# Mutating an antibody Fv against an Aquificota FMN-binding protein

The target is a pyridoxamine 5'-phosphate oxidase-related FMN-binding protein from Aquificota.

Target sequence: MLNKNLMKLLNDLTPAVFATVDGDKPYLAFVSWLIAKDQNTLRVALSKNSKSVENVKNNPNVAISVFGPEIAATIYGKAEIIKNSIEDIPFGVSVLEVKVENVVDNLFPGATVKGTIPFEHTGNVQKALELDDKVLKALRS

Starting Fv, numbered sequentially along each chain: VH: EVQLVESGGGLVQPGGSLRLSCAASGFSISIYKIHWVRQAPGKGLEWVGLINLQNGRRIYDPKFQDRATISADNSKNTAYLQMNSLRAEDTAVYYCARDNVDPIDYWGQGTLVTVSS VL: DIQMTQSPSSLSASVGDRVTITCRASRDIGEFLNWYQQKPGKAPKVLIYYAEILHEGVPSRFSGSGSGTDYTLTISSLQPEDFATYYCLQDFRNPFTFGQGTKVEIK

Folding the sequences together gives this model.
Amino acid sequence: MLNKNLMKLLNDLTPAVFATVDGDKPYLAFVSWLIAKDQNTLRVALSKNSKSVENVKNNPNVAISVFGPEIAATIYGKAEIIKNSIEDIPFGVSVLEVKVENVVDNLFPGATVKGTIPFEHTGNVQKALELDDKVLKALRS
Amino acid sequence: EVQLVESGGGLVQPGGSLRLSCAASGFSISIYKIHWVRQAPGKGLEWVGLINLQNGRRIYDPKFQDRATISADNSKNTAYLQMNSLRAEDTAVYYCARDNVDPIDYWGQGTLVTVSS
Amino acid sequence: DIQMTQSPSSLSASVGDRVTITCRASRDIGEFLNWYQQKPGKAPKVLIYYAEILHEGVPSRFSGSGSGTDYTLTISSLQPEDFATYYCLQDFRNPFTFGQGTKVEIK
């Protein structure tokens, strides 16, 4: 189960590292469309054509490394594609649901994390923010 | 010491505009959300909106959407509330407040905006 | 919008009394419910977040409980400095919304 601090962090879109399995090898991708649906369920959105989505079709085991203020955690679980493509997003974005199996605290003594993974939109910022809103609505549905 | 100081309040005519400042010290606004909350004299608290400095999102209560703009200048560690088309019912003390994973925890002292006809 | 209905709107109590204030949301807010204290002429300050977690430095006589739509702030033994107005706030979904407030007055 996600603890209260992770629930607060993941109530809105949170950048993270999404790990999937490609045969016997790990595959890592940066994702920015991640929320907690509830204490046992994450939802993540990615390009439907991504390697991560392909990997999940073959092996549902995933991990999500997430950071926030005084938070460094890895969330392990099993992923399922619950929507192949979000309506109103023409380039194809899939929604995955992750059933949480285990949560590991990775914060180590003597250091702390100050915030989420920093990033910024560099192209058409208004359209990027509109896309984020559409994806968030689909993740919460 | 974490501090937020609002400024820019005062007397404004109906239909006018105002730009409020929220100067932060003791922390960087760049990793926080900054909220604006107001309180009419003798009334309760009313949320106006926020800016999330980590991702650039701005969110408003729909009743302010058309006439409020929340912005920030990271180099000055300052957030702003622009309000247009002011009415008498906009008379209030305006607070800024910060939020991170912990909820709205530190508030400024407030700045009074009076809109008189 | 999620409406927050706070009750009572005011109450009179004596030092040492147990005080209970309730807040009802118009929908399930998943324990994303915070409590604030405001004294006249001052900014609010947070007491409790995520329904039940005491903010650092808040006395243990304050406690929060609830789930779903119904939430409660309890002051186990009212002290002179606790005479104030109390607000709940939901931060589950935008727009964030406050309850109307509860004024706690000395009897």

All structures, and every verdict on whether binding rises, falls or holds, are computed rather than measured.

## The light-chain loops

Step 1. Light-chain Arg93 hydrogen-bonds to target Asn11 and rests against target Arg140, despite their like charges. Is predicted binding gained or reduced with Arg93Lys?

Result: Greatly reduced, by prediction. No reliable bound pose emerges. Lysine keeps the charge, so arginine's broad guanidinium group may be what matters.

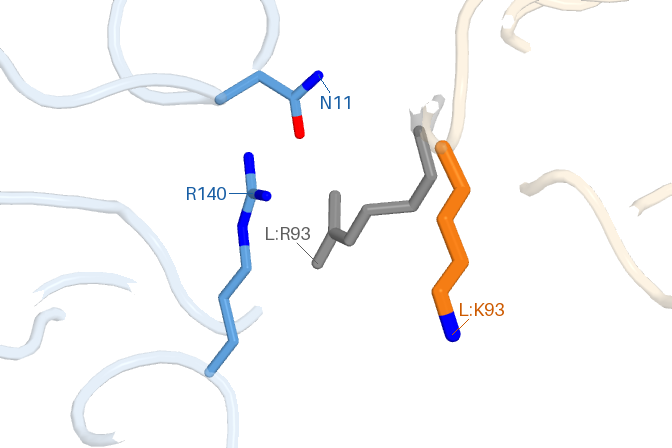
Light-chain Arg93Lys near target Asn11 and Arg140, with the old side chain gray, the new orange and target residues blue. Only one of the repeated predictions is pictured each time, with dashes for its possible hydrogen bonds; only those that persist from model to model count as bonds in the text.

Step 2. Light-chain Tyr50 lies against target Lys4, while light-chain Asn94 has no steady contact. What do Tyr50Met and Asn94Arg mean for target engagement?

Result: Stronger predicted engagement, and both are kept. Met50 touches target Lys4 and Lys8, with a backbone hydrogen bond to Lys4. Arg94 forms a salt bridge with target Asp12. Target Lys8 switches salt-bridge partners from heavy-chain Asp102 to light-chain Asp91, and heavy-chain Ile31 leaves target Lys114. Either mutation could explain the gain.

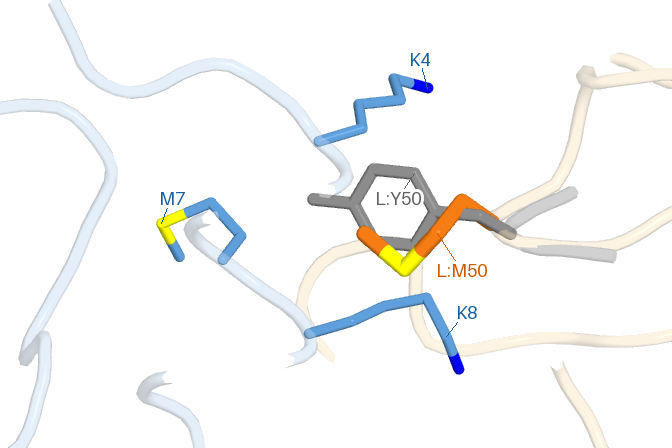
Light-chain Tyr50Met near target Lys4, Met7 and Lys8.

Step 3. Light-chain Gly30 makes no lasting contact. Is the Gly30Met variant predicted to be a poorer binder than the running best?

Result: No, it is predicted to bind better and is carried forward. Methionine reaches target Asp38, probably adding contact surface that glycine cannot offer.

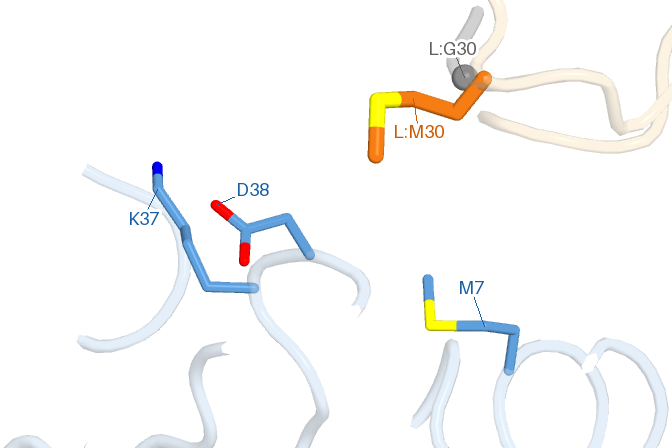
Light-chain Gly30Met near target Met7, Lys37 and Asp38.

## Heavy-chain CDR3 and surrounding loops

Step 4. Heavy-chain Val101 nestles against target Lys8, Leu9 and Pro69, with a backbone hydrogen bond to Lys8. Light-chain Met30 touches target Asp38. Do Val101Asp and Met30Tyr improve or worsen modelled binding?

Result: They sharply worsen predicted binding, leaving no trustworthy pose. Placing a charge in a hydrophobic patch is a plausible cause, though the tyrosine may contribute.

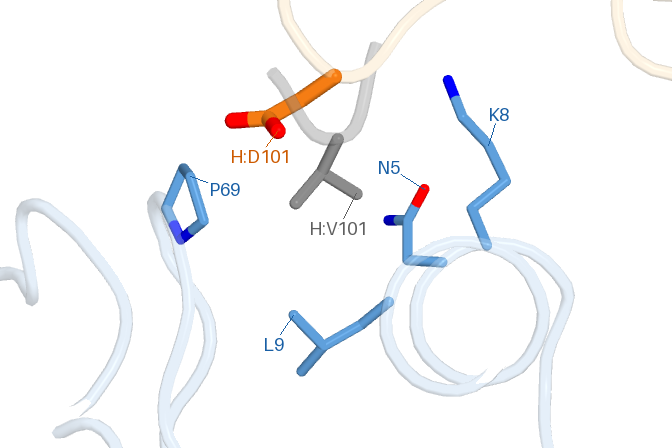
Heavy-chain Val101Asp near target Lys8, Leu9 and Pro69.

Step 5. Heavy-chain Asp102 and Pro103 only graze target Lys8. Is Asp102Tyr with Pro103Leu an upgrade over the running best?

Result: Yes, a predicted upgrade, and both stay. Tyr102 lies against target Asn5, Pro69 and Ile71, hydrogen-bonds to Pro69's backbone and makes a backbone hydrogen bond with Lys8. Light-chain Tyr49 trades contact with target Lys8 for a hydrogen bond to target Asn5. Leu103 remains marginal, although neither mutation is tested alone.

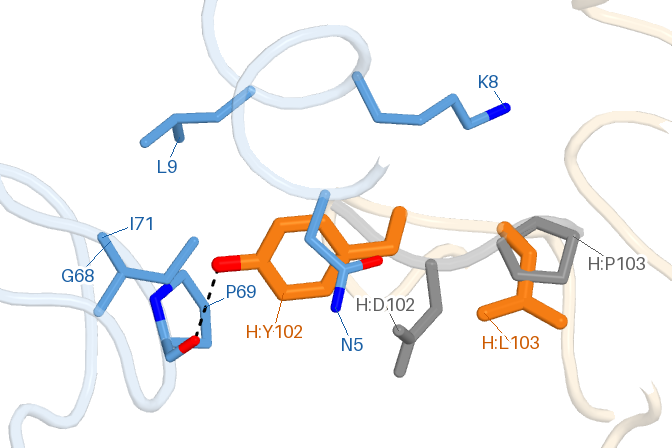
Heavy-chain Asp102Tyr and Pro103Leu near target Asn5, Lys8, Pro69 and Ile71.

## The CDR2 loops

Step 6. Heavy-chain Asn55 brushes target Phe119, and light-chain Met50 contacts target Lys4 and Lys8. Is the variant with Asn55Trp and Met50Glu expected to bind less well than the running best?

Result: Yes, weaker binding is predicted. Trp55 reaches target Leu13, Pro15, Ser32 and Phe119, and Glu50 keeps methionine's contacts. However, light-chain Glu52 and Ile53 stop packing against target Lys4, and light-chain Tyr49 loses its hydrogen bond. These losses may outweigh the added surface.

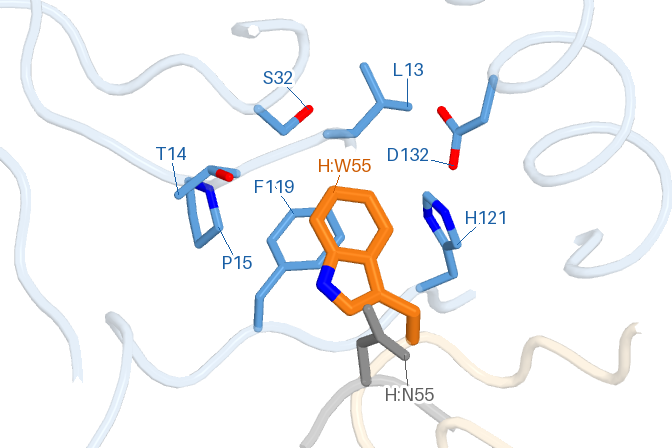
Heavy-chain Asn55Trp near target Leu13, Pro15, Ser32 and Phe119.

## Around target Lys8, Asn11 and Asp12

Step 7. Light-chain Phe92 makes a backbone hydrogen bond with target Asn11. Is computed binding gained or reduced with Phe92Ser?

Result: Reduced, in the model. That bond survives, but light-chain Tyr49 loses its bond to target Asn5. The ring may support the loop's shape, though the local contacts do not show this.

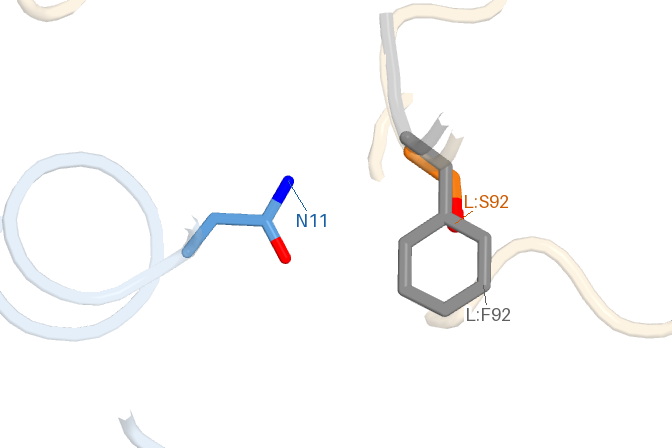
Light-chain Phe92Ser near target Asn11.

Step 8. Heavy-chain Tyr102 engages target Asn5, Lys8, Pro69 and Ile71, and light-chain Met30 meets target Asp38. How should Tyr102Trp and Met30Thr affect engagement?

Result: Much weaker engagement is expected. Trp102 loses the Asn5 contact and the hydrogen bond to Pro69, Thr30 makes no steady contact, and light-chain Tyr49 releases target Asn5. Tryptophan may fit poorly, threonine may be too short, or both.

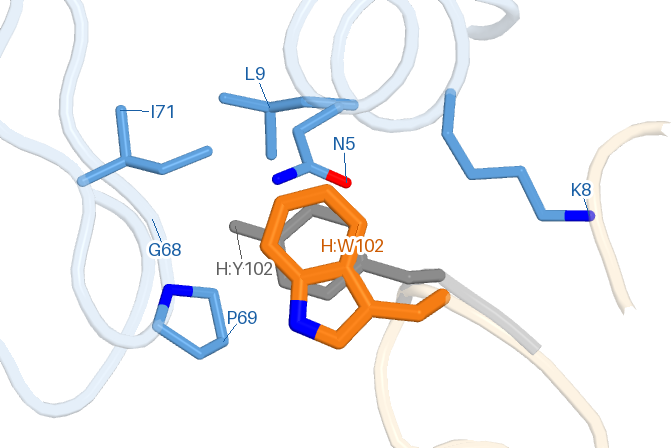
Heavy-chain Tyr102Trp near target Asn5, Lys8, Pro69 and Ile71.

Step 9. Light-chain Arg93 contacts target Asn11 and Arg140, while light-chain Arg94 pairs with target Asp12. Are Arg93Leu and Arg94Ser expected to make a poorer binder?

Result: Yes, a poorer predicted binder. Leu93 still touches Arg140, but the Asn11 hydrogen bond and Arg94's salt bridge disappear. Heavy-chain Arg57 takes up target Asp12, yet neither this nor removing the like-charge pairing seems to compensate.

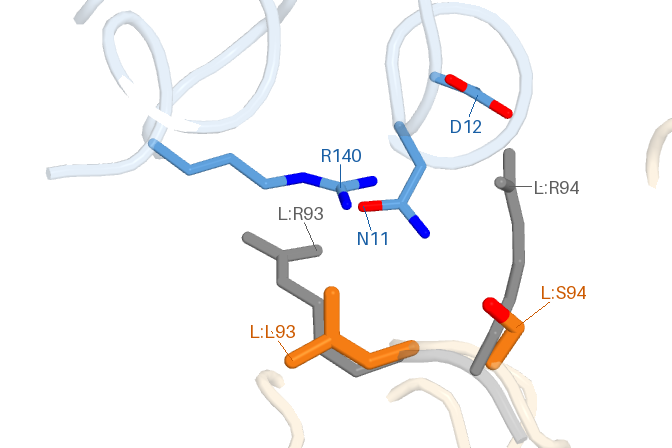
Light-chain Arg93Leu and Arg94Ser near target Asn11, Asp12 and Arg140.

Step 10. Light-chain Asn34 scarcely reaches target Lys8. Does Asn34Asp improve or worsen modelled binding?

Result: Neither; the prediction looks neutral, and the running best stands. Asp34 forms a salt bridge with Lys8. That lysine already pairs with light-chain Asp91, so another charge may only repay the cost of shedding its water.

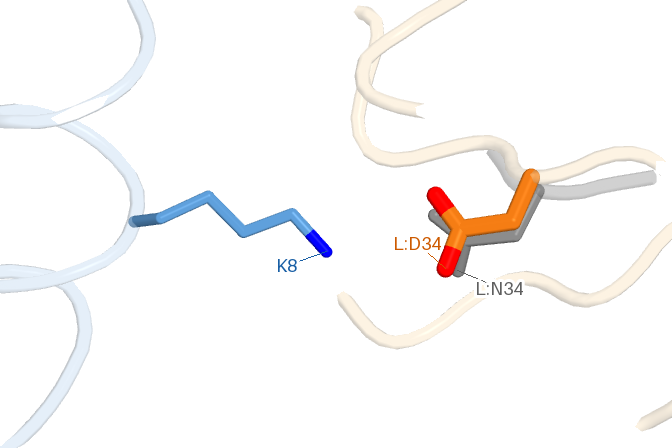
Light-chain Asn34Asp near target Lys8.

Step 11. Heavy-chain Tyr102 spans target Asn5, Lys8, Pro69 and Ile71, and light-chain Asp91 pairs with target Lys8. Is Tyr102Glu with Asp91Leu an upgrade?

Result: No, a large predicted downgrade. Glu102 touches only Lys8, while Leu91 gives up the salt bridge and makes a backbone hydrogen bond with target Asn11. Light-chain Phe32 also leaves target Lys8. Lost aromatic packing and lost charge pairing may both matter.

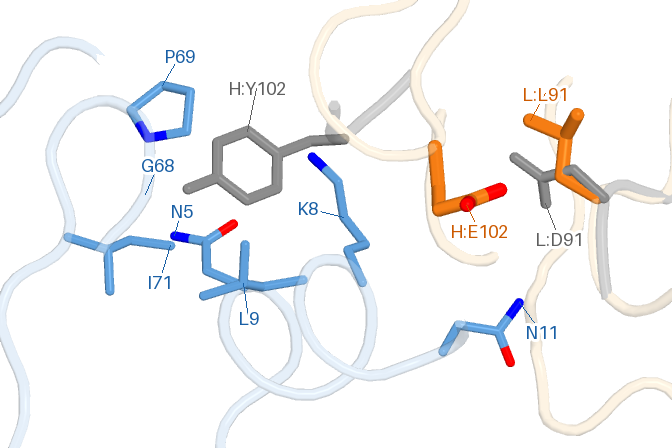
Heavy-chain Tyr102Glu and light-chain Asp91Leu near target Lys8, Asn11 and Pro69.

Step 12. Light-chain Asp91 forms a salt bridge with target Lys8. Is the Asp91Thr variant expected to bind less well than the running best?

Result: Yes, far weaker binding is predicted, and the complex cannot be modelled with confidence. Threonine is polar but uncharged, which suggests that this position needs its negative charge.

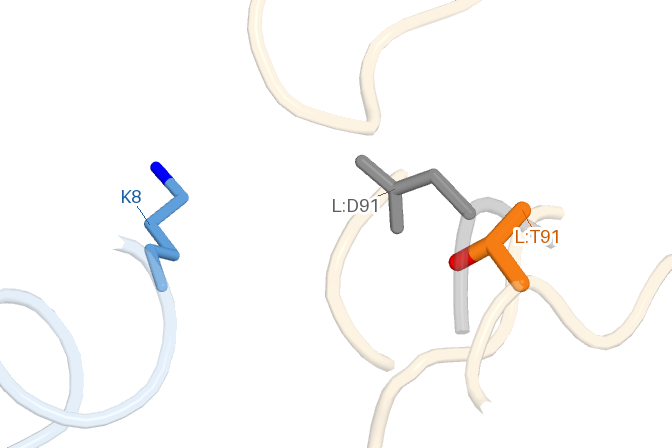
Light-chain Asp91Thr near target Lys8.

Step 13. Light-chain Phe92 and Arg94 engage target Asn11 and Asp12, respectively. Is modelled binding gained or reduced with Phe92His and Arg94Thr?

Result: Predicted binding is reduced. His92 keeps the backbone hydrogen bond, but Thr94 loses Asp12, which again turns to heavy-chain Arg57. Light-chain Tyr49 also loses its bond. The missing Arg94 salt bridge may matter, though step 7 implicates Phe92 too.

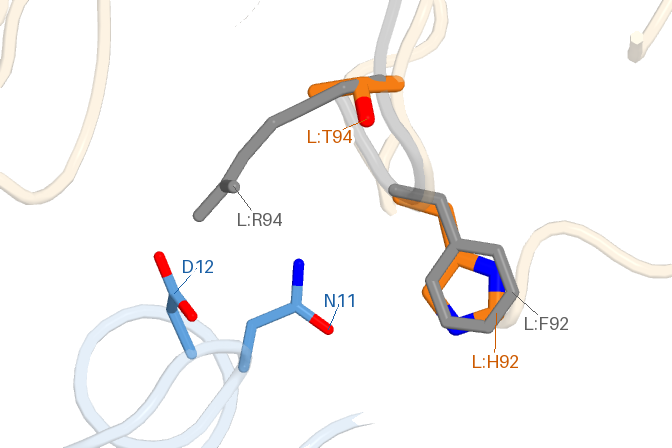
Light-chain Phe92His and Arg94Thr near target Asn11 and Asp12.

## The patch around target Pro69

Step 14. Heavy-chain Tyr102 hydrogen-bonds to target Pro69's backbone, and light-chain Met50 contacts target Lys4 and Lys8. What do Tyr102Phe and Met50Tyr do to engagement?

Result: Weaker engagement is predicted. Phe102 preserves the ring's packing but has no hydroxyl for Pro69. Tyr50 adds target Met7 but loses the backbone hydrogen bond with Lys4, and light-chain Tyr49 releases target Asn5. Packing apparently cannot replace these hydrogen bonds.

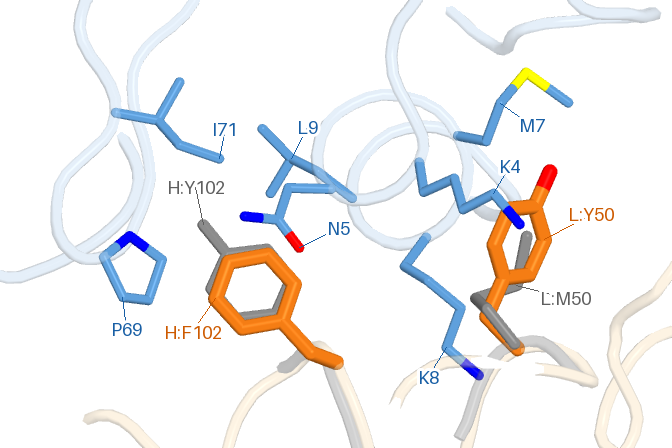
Heavy-chain Tyr102Phe and light-chain Met50Tyr near target Lys4, Lys8 and Pro69.

Step 15. Heavy-chain Tyr102 covers target Asn5, Pro69 and Ile71, while light-chain Tyr49, in the framework, hydrogen-bonds to that asparagine. Are Tyr102Ser and Tyr49Leu expected to make a poorer binder?

Result: Yes, by prediction. Both new residues contact only target Lys8, which loses its salt bridge to light-chain Asp91. Serine is probably too small to span the patch, and leucine lacks a hydrogen-bonding side chain.

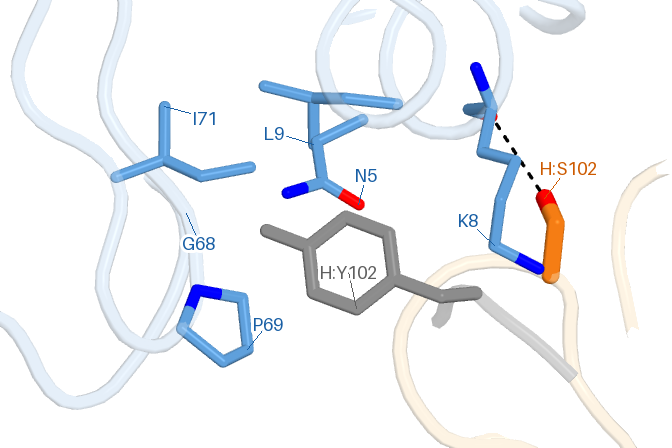
Heavy-chain Tyr102Ser near target Asn5, Lys8, Pro69 and Ile71.

Step 16. Heavy-chain Val101 sits against target Leu9 and Pro69. Does Val101Pro improve or worsen predicted binding?

Result: It worsens computed binding. Proline keeps both contacts, so they do not explain the drop. Its ring might constrain the loop unfavorably.

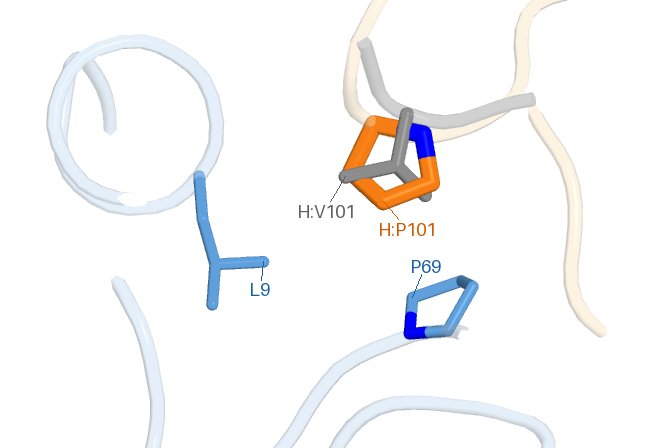
Heavy-chain Val101Pro near target Leu9 and Pro69.

Step 17. Heavy-chain Tyr102 rests on target Asn5, Pro69 and Ile71, and light-chain Phe32 on target Met7, Lys8 and Asn11. Is Tyr102Arg with Phe32Met an upgrade?

Result: No, a predicted downgrade. Met32 keeps the same neighbors. Arg102 retains the hydrogen bond to target Pro69 and gains a salt bridge with target Glu70, but tyrosine's packing is gone, as is light-chain Tyr49's bond. The new charge pair seemingly cannot offset losing one or both rings.

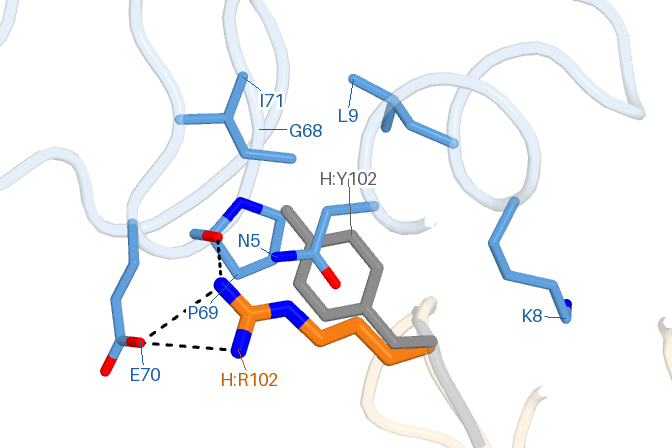
Heavy-chain Tyr102Arg near target Pro69, Glu70 and Ile71.

## The whole interface

The best design comes from step 5 and is predicted to bind far better than the start. It carries heavy-chain Asp102Tyr and Pro103Leu with light-chain Gly30Met, Tyr50Met and Asn94Arg.

Final sequence: VH: EVQLVESGGGLVQPGGSLRLSCAASGFSISIYKIHWVRQAPGKGLEWVGLINLQNGRRIYDPKFQDRATISADNSKNTAYLQMNSLRAEDTAVYYCARDNVYLIDYWGQGTLVTVSS VL: DIQMTQSPSSLSASVGDRVTITCRASRDIMEFLNWYQQKPGKAPKVLIYMAEILHEGVPSRFSGSGSGTDYTLTISSLQPEDFATYYCLQDFRRPFTFGQGTKVEIK

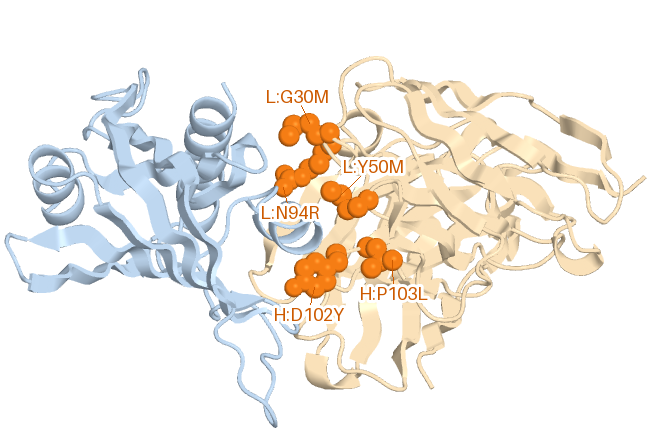
The final complex, with the target pale blue, the binder pale orange and the changed side chains as orange spheres.

The predictions favor a binder that grips the target from Lys4 to Asp12 and covers the adjoining Pro69 patch. On the heavy chain, that means hydrophobic valine at 101 and tyrosine at 102, offering both a ring and a hydroxyl. Every replacement of that tyrosine fares worse, though always alongside another mutation.

On the light chain, they favor acidic Asp91 facing target Lys8, Arg93 bonding to target Asn11, and basic Arg94 facing target Asp12. Flexible methionines at 30 and 50 and aromatic residues at 32, 49 and 92 complete the surface, with single mutations supporting only 30 and 92 among these.

They argue against neutralizing light-chain Asp91, treating lysine as equivalent to light-chain Arg93, or putting aspartate or proline at heavy-chain 101. Extra contacts or salt bridges do not guarantee a predicted gain, especially when existing packing or hydrogen bonds are lost.